# A nanobody against a Bacteroidota phosphoribosylpyrophosphate synthetase

The starting design is a 123-residue nanobody (VHH) that sits across a helix and neighbouring strands of its target, phosphoribosylpyrophosphate synthetase from Bacteroidota (possibly just one domain of it). All structures here are predicted, and the binding outcomes are computed from them, not measured.

Target sequence: MEAYDTLVHGIEGLRKQGYTKDFNLNNNCIEASDRSCKLLHNEFEIDKFFRFEGETNPADSSILYAISSLKDDTKGVLVNAYGIYSDDMTDEMIKKLNL

Starting design: QLQLQESGPGLVKPSETLSLTCTVSGGSVSDRDVIWGWIRQPPGKGLEWIGDILPDGSTYYNPSLENRVTISVDTSKNQFSLKLSSVTAADTAVYYCARTRYDSSIGRLQRVRGQGTLVTVSS

The predicted pose of the binder on its target:
């Protein structure tokens, strides 16, 4: 079973597996940091995810997702704060990310 | 303010080793919660991840390059470096150094990269 001690080691483990894009969560989509790719909730799959606790405050926990695009061969990582919802985030995206 | 600056020869002969240095200012290469790395963009192509080094010295390389890549840190100069051996014309690209950090205050990965330096592999 795949496991990582820290967030940064998880990011590196996934990069070595081909998850080399950096995605960030916007309103109702995820977008590559180089702005090359924008994916709606039905345009990507979550291949796996890992939870990490905050160093000082466990409420600052994060989730690392391994993302595969359904539109092309793009693979990347997404990191998001556990349990945080944006007012602009759709129900579909919240459900997709297990928030 | 963090700044990253690539330096090294712009022209490298085939079969030789490409060697680049990234100078870090406004931050420390010893920062324990960051990832230091190298990416490149060949002409007309997308960005390609080369590899990363963590503060503990652990290295992670793109499997397609890993037998030719070495990334290292020089803490006394606040620099990290890239060596890519046995280069060919296919290694011609703009090379960037980068820092990746998770910013919990905005819930985003933050990547800062340098301006980039063109390295041409040619006779």
């Amino acid at each position: 079973m795949e496991a990582y001690d820290t967030l940064v080691h998880g990011i590196e483990g996934l990069r070595k597996q081909g998850y080399t894009k950096d995605f960030n969560l916007n309103n109702n989509c995820i977008e590559a940091s180089d702005r090359s790719c924008k994916l709606l909730h039905n345009e990507f799959e979550i291949d796996k995810f890992f939870r990490f606790e905050g160093e000082t405050n466990p409420a600052d926990s994060s989730i690392l997702y391994a993302i595969s695009s359904l539109k092309d061969d793009t693979k990347g990582v997404l990191v998001n704060a556990y349990g945080i919802y944006s007012d602009d985030m759709t129900d579909e995206m919240i459900k997709k990310l297990n928030l | 303010q963090l700044q990253l600056q690539e330096s090294g020869p712009g022209l490298v002969k085939p079969s030789e080793t490409l060697s680049l240095t990234c100078t870090v200012s406004g931050g420390s290469v010893s920062d324990r919660d960051v990832i230091w790395g190298w990416i490149r963009q060949p002409p007309g192509k997308g960005l390609e991840w080369i590899g990363d080094i963590l503060p503990d010295g652990s290295t992670y390389y793109n499997p397609s390059l890993e037998n030719r890549v070495t990334i290292s840190v020089d803490t006394s100069k606040n620099q990290f470096s890239l060596k890519l051996s046995s280069v060919t014309a296919a290694d011609t690209a703009v090379y960037y150094c980068a820092r990746t950090r998770y910013d919990s205050s905005i819930g985003r990965l933050q990547r800062v990269r340098g301006q980039g330096t063109l390295v041409t592999v040619s006779s």

Numbering runs sequentially along each chain, not by an antibody scheme, and residues are the binder's unless marked as the target's.

I35 in CDR1 and D52, L54 and Y60 in CDR2 cover the target helix around V8 and E12, while framework residues W49 and P63 meet it near target K16. In CDR3, Y102 lies against target L7 and V79, and L109 runs alongside target D22 and N24.

## The helix face and the CDR3 loop

The first mutant combines L54H and Y102E. L54 rests on target V8, H9 and E12. Y102 touches target L7, S62 and V79 and hydrogen-bonds to the backbone of target A81. If both mutations go in, the prediction is weaker binding than the start. The model cannot place this mutant reliably. Polar groups probably suit these partly greasy patches poorly, though the two effects cannot be separated.

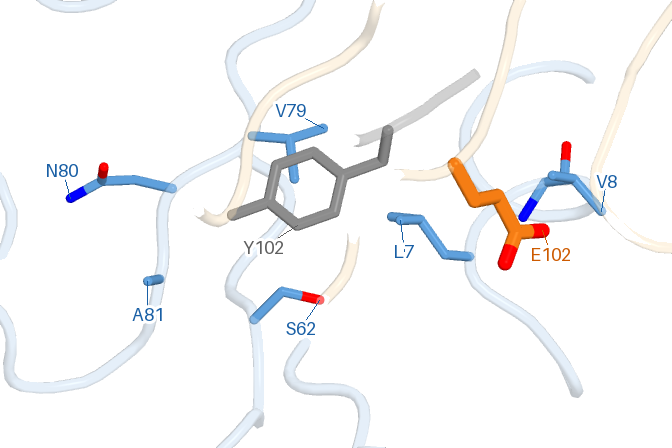
Y102E overlaid on the earlier pose near target L7, V79 and A81, with the old side chain gray, the new one orange and target residues blue. In every panel, a dashed line is a polar contact in that particular model; the discussion ignores those that don't recur across predictions.

Next come D33L and D52F. D33 has no consistent partner, while D52 sits beside target E12 and forms a salt bridge with target R15. Should the pair be adopted, the target is expected to be held more weakly. No dependable pose emerges, but phenylalanine cannot make that salt bridge, which may outweigh any relief from repulsion by target E12.

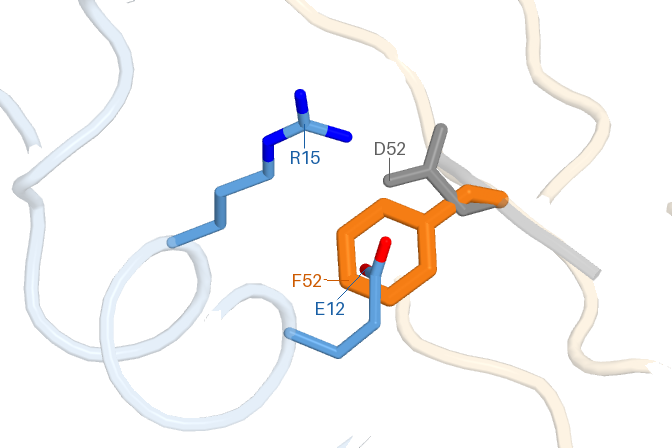
D52F overlaid on the earlier pose, beside target E12 and R15.

T100S changes a residue that only grazes target R15, and comes with Y102E, which removes the ring lying on target L7 and V79. Here's what they do: they lower predicted affinity. The pose is again uncertain, and the recurrence of Y102E casts suspicion on putting a charge there.

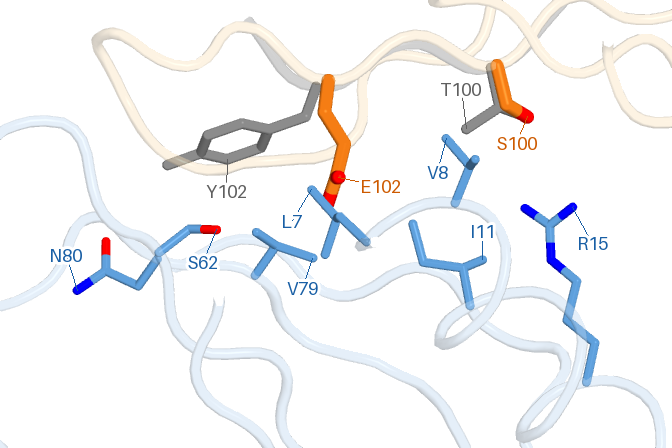
Y102E and T100S overlaid on the earlier pose, near target L7, I11, R15 and V79.

S104Y and G107R enlarge a serine with no lasting contact and a glycine that brushes target V79 and N80. Per the model, binding moves sharply upward. Y104 lies against target D60 and A81 and hydrogen-bonds to the backbone of the former. R107 touches target A81 and bonds to the backbone of target I84. Elsewhere, R32 gains a salt bridge to target E55 and D56 a hydrogen bond to target H9, while Y102 and L109 lose some packing. Reaching the target's loops plausibly helps, though neither mutation can take sole credit. Both are carried forward.

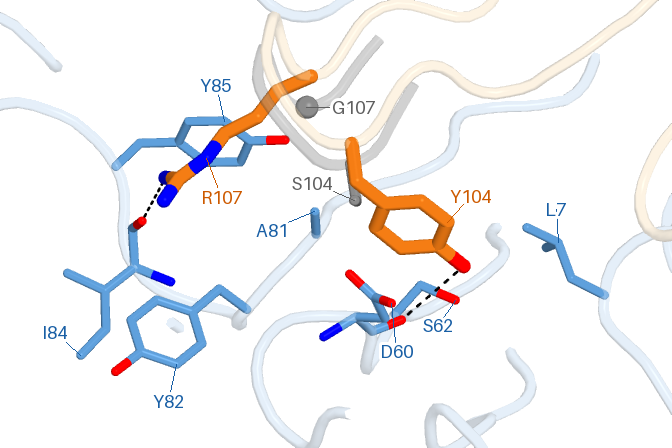
S104Y and G107R with target D60, A81, Y82 and I84.

R107I and R108W replace two arginines, the first touching target A81 and I84, the second touching target N24 and hydrogen-bonding to target N26. This mutant's predicted binding falls far short of the best design so far. It has no reliable pose; perhaps this edge needs flexible, polar side chains.

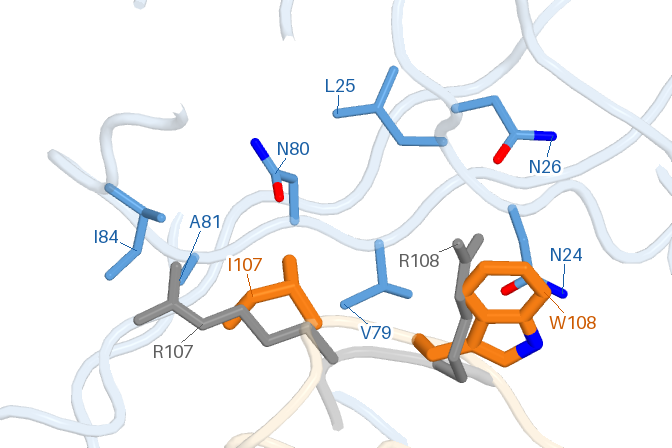
R107I and R108W with target N24, N26, A81 and I84.

D52R reverses the charge paired with target R15, and R107Q shortens the side chain reaching target I84. If they are introduced, the computed verdict is severe impairment. The model settles on no pose. Repulsion between R52 and target R15 is a reasonable guess, but R107Q may contribute too.

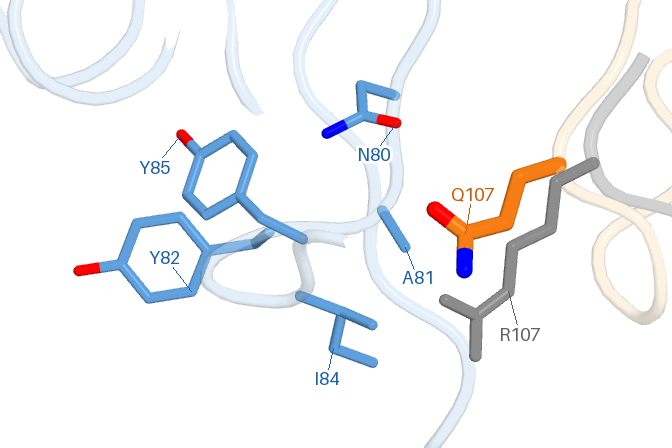
R107Q with target A81, Y82 and I84.

## In and around the helix contact

S58T adds a methyl group to a CDR2 residue that just skims target H9. Should it be adopted, the target is predicted to be held about equally tightly. Threonine makes the same glancing contact, which likely explains the indifference. S58 stays.

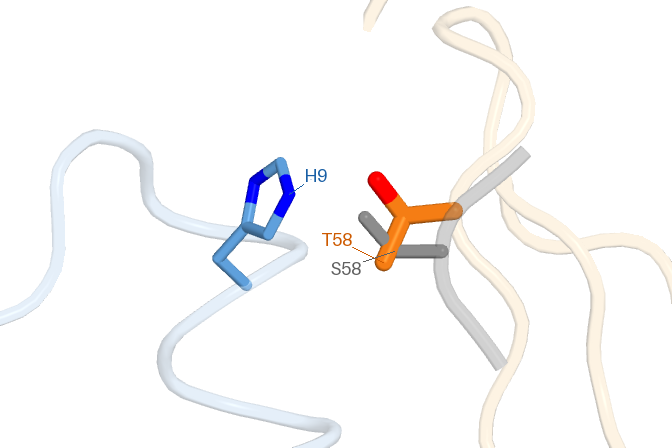
S58T beside target H9.

V34S alters a CDR1 residue in marginal contact with target V8. Here's its effect on the binder: modelled affinity rises. S34 has no steady contact of its own, although Y60 gains a hydrogen bond to target H9. The benefit may be indirect, through how the loops settle. V34S is kept.

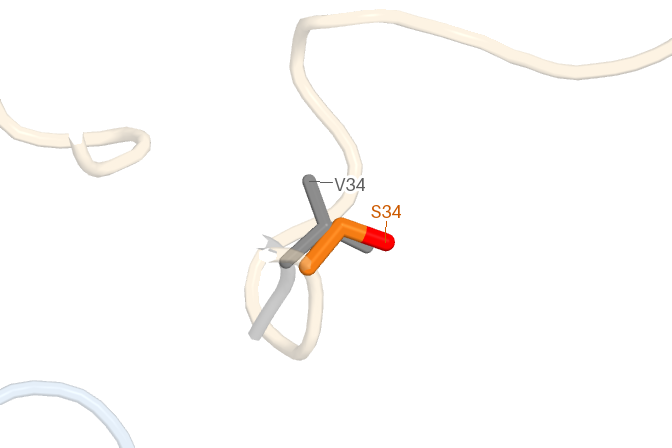
V34S, with no target residue close enough to be drawn.

T100Y puts a ring where threonine lightly touches target R15 and D22. Relative to the best design so far, computed binding moves downward. Y100 does contact target I11 and hydrogen-bond to target D22, but target K16 loses both its packing with W49 and a salt bridge with E66. The bulk may shift the framework off the helix, costing more than the local contacts return.

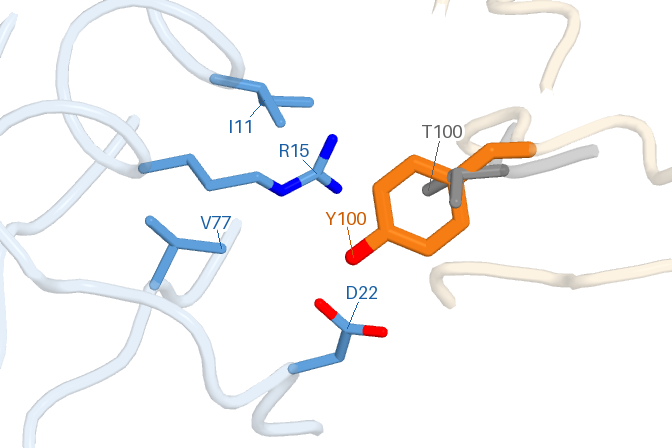
T100Y among target I11, R15, D22 and V77.

L54Y enlarges the leucine lying across target V8, H9 and E12. In the prediction, this mutant badly underperforms the best design so far. Y54 keeps only target E12, D56 and Y60 lose their hydrogen bonds to target H9, and W49 comes off target R15. The ring seems too large to fit without disturbing its neighbours.

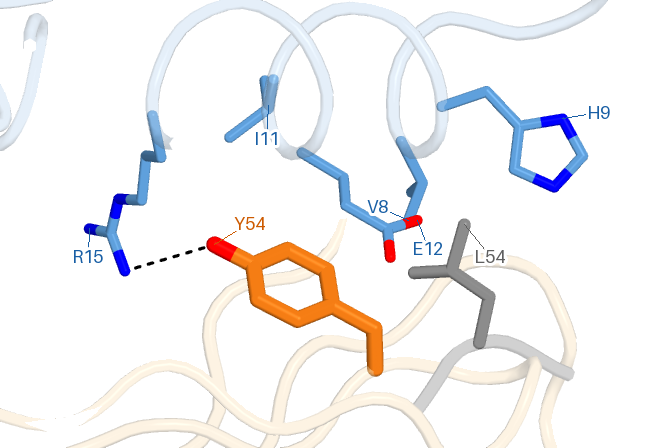
L54Y with target V8, H9, E12 and R15.

I35V trims one carbon from the side chain nestled against target V8, I11 and E12. If it is introduced, the model's verdict is impaired binding. V35 no longer reaches target I11, and a new contact between Y60 and target G13 apparently does not make up for that hydrophobic packing. I35 stays.

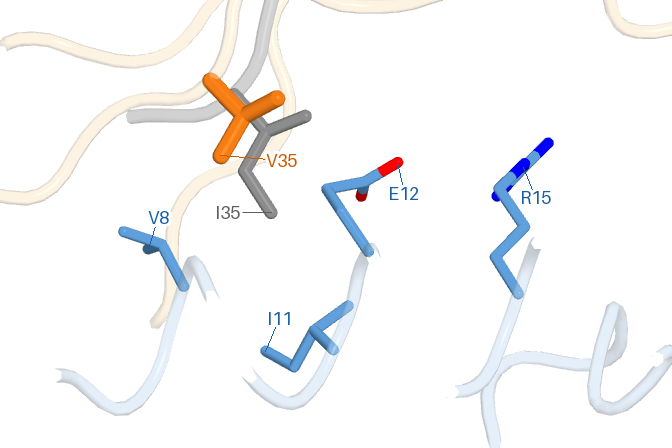
I35V with target V8, I11 and E12.

## CDR2 and CDR3 on either side of the site

L54Q makes the contact with target V8, H9 and E12 polar, while Y102F removes the hydroxyl bonded to the backbone of target A81. Should both be adopted, the expected hold on the target is far weaker. Q54 keeps target V8 and hydrogen-bonds to target H9, but loses target E12, and D56 loses its own bond to that histidine. F102 still covers target L7, V79 and A81, so position 54 looks the likelier cause.

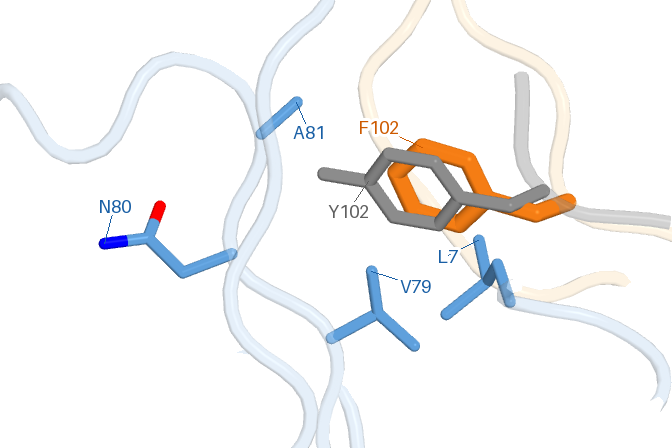
Y102F with target L7, V79 and A81.

P55A replaces a proline with no stable target contact, and R107K swaps the arginine touching target A81 and I84. Per the model, binding moves upward. A55 makes no steady contact either, K107 keeps only target A81, and Y60 trades its hydrogen bond to target H9 for packing. These contacts don't explain the gain, but they suggest the bond to target I84 is dispensable. Both mutations are carried forward.

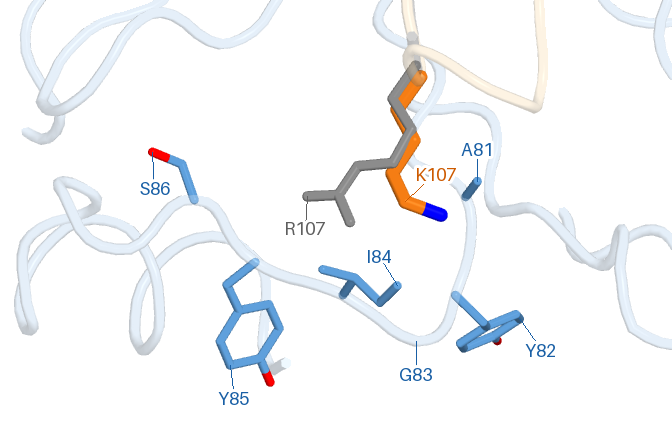
R107K with target A81, Y82, G83 and I84.

Y102F now comes with Y104D, changing the tyrosines that bond to target A81 and lean on target D60, respectively. Predicted binding roughly parallels the best design so far. F102 retains the packing on target L7, V79 and A81, while D104 has no regular partner. Unless the effects cancel, neither the hydroxyl at 102 nor the ring at 104 is essential here, which further implicates L54Q in the earlier pair. Both tyrosines stay.

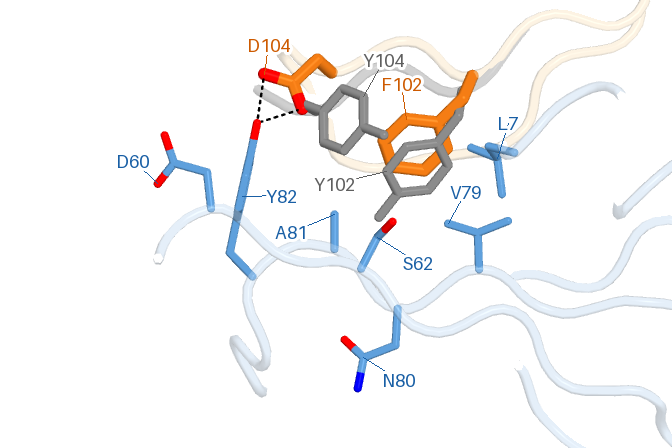
Y102F and Y104D with target L7, D60, V79 and A81.

I35R and L109K put charges in place of two aliphatic residues. I35 contacts target V8, I11 and E12, and L109 rests on target D22 while its backbone bonds to target N24. If both go in, binding is predicted to suffer greatly. No trustworthy pose results. Despite the nearby acids, burying charges here is probably costly.

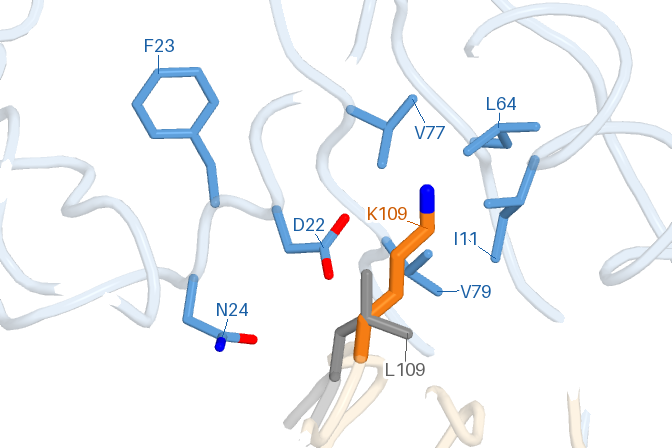
L109K overlaid on the earlier pose, near target D22, N24, V77 and V79.

L54N and Y60R change two residues that lie on target H9 and E12, with L54 also covering target V8. Should they be adopted, the model has the target held much more weakly. The pose is unresolved, but lost nonpolar packing on the helix is a plausible reason.

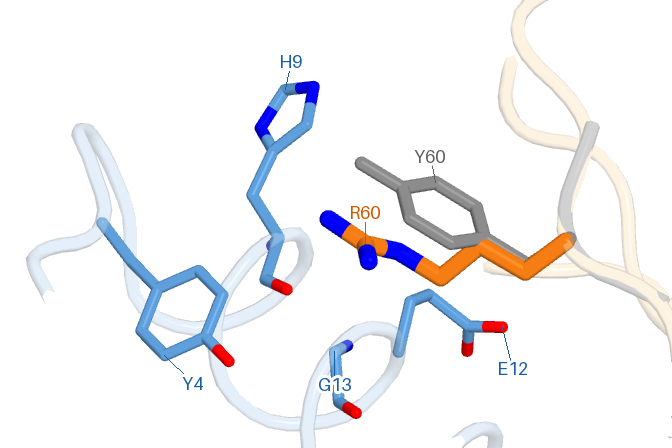
Y60R overlaid on the earlier pose, near target H9, E12 and G13.

## The interface as a whole

The best design overall carries V34S, P55A, S104Y and G107K relative to the start. It is predicted to bind far better, with a confidently modelled interface.

Final design: QLQLQESGPGLVKPSETLSLTCTVSGGSVSDRDSIWGWIRQPPGKGLEWIGDILADGSTYYNPSLENRVTISVDTSKNQFSLKLSSVTAADTAVYYCARTRYDYSIKRLQRVRGQGTLVTVSS

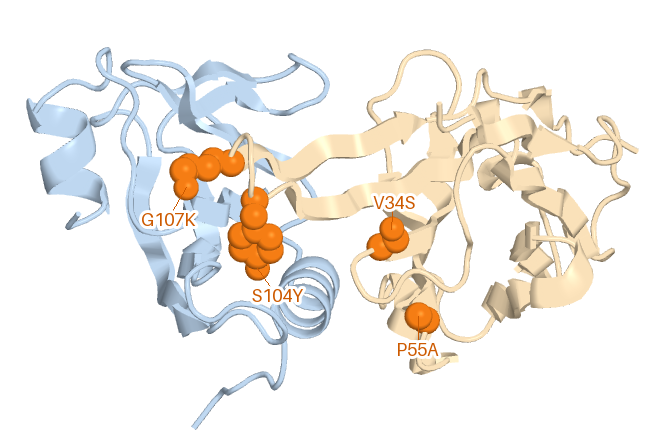
The whole final complex, with the target pale blue, the binder pale orange and side chains that differ from the start as orange spheres.

On the target helix, the predictions favor closely fitted aliphatic side chains: isoleucine at 35 to reach target I11, and leucine at 54 across target V8, H9 and E12. W49 and Y60 add aromatic packing around them, and D52 pairs with target R15.

In CDR3, they favor an aromatic ring at 102 against target L7 and V79, and a long, positively charged residue at 107 beside target A81, with R108 and L109 retained along target N24. These preferences come from paired mutations, so they are less certain. Position 100 does better with threonine than tyrosine, and peripheral position 34 with serine than valine.

The changes to avoid, by these predictions, are shortening I35, crowding positions 54 or 100 with a ring and, more tentatively, giving up the acid at 52 or putting polar or charged groups on the hydrophobic contacts at 35, 54, 102 and 109.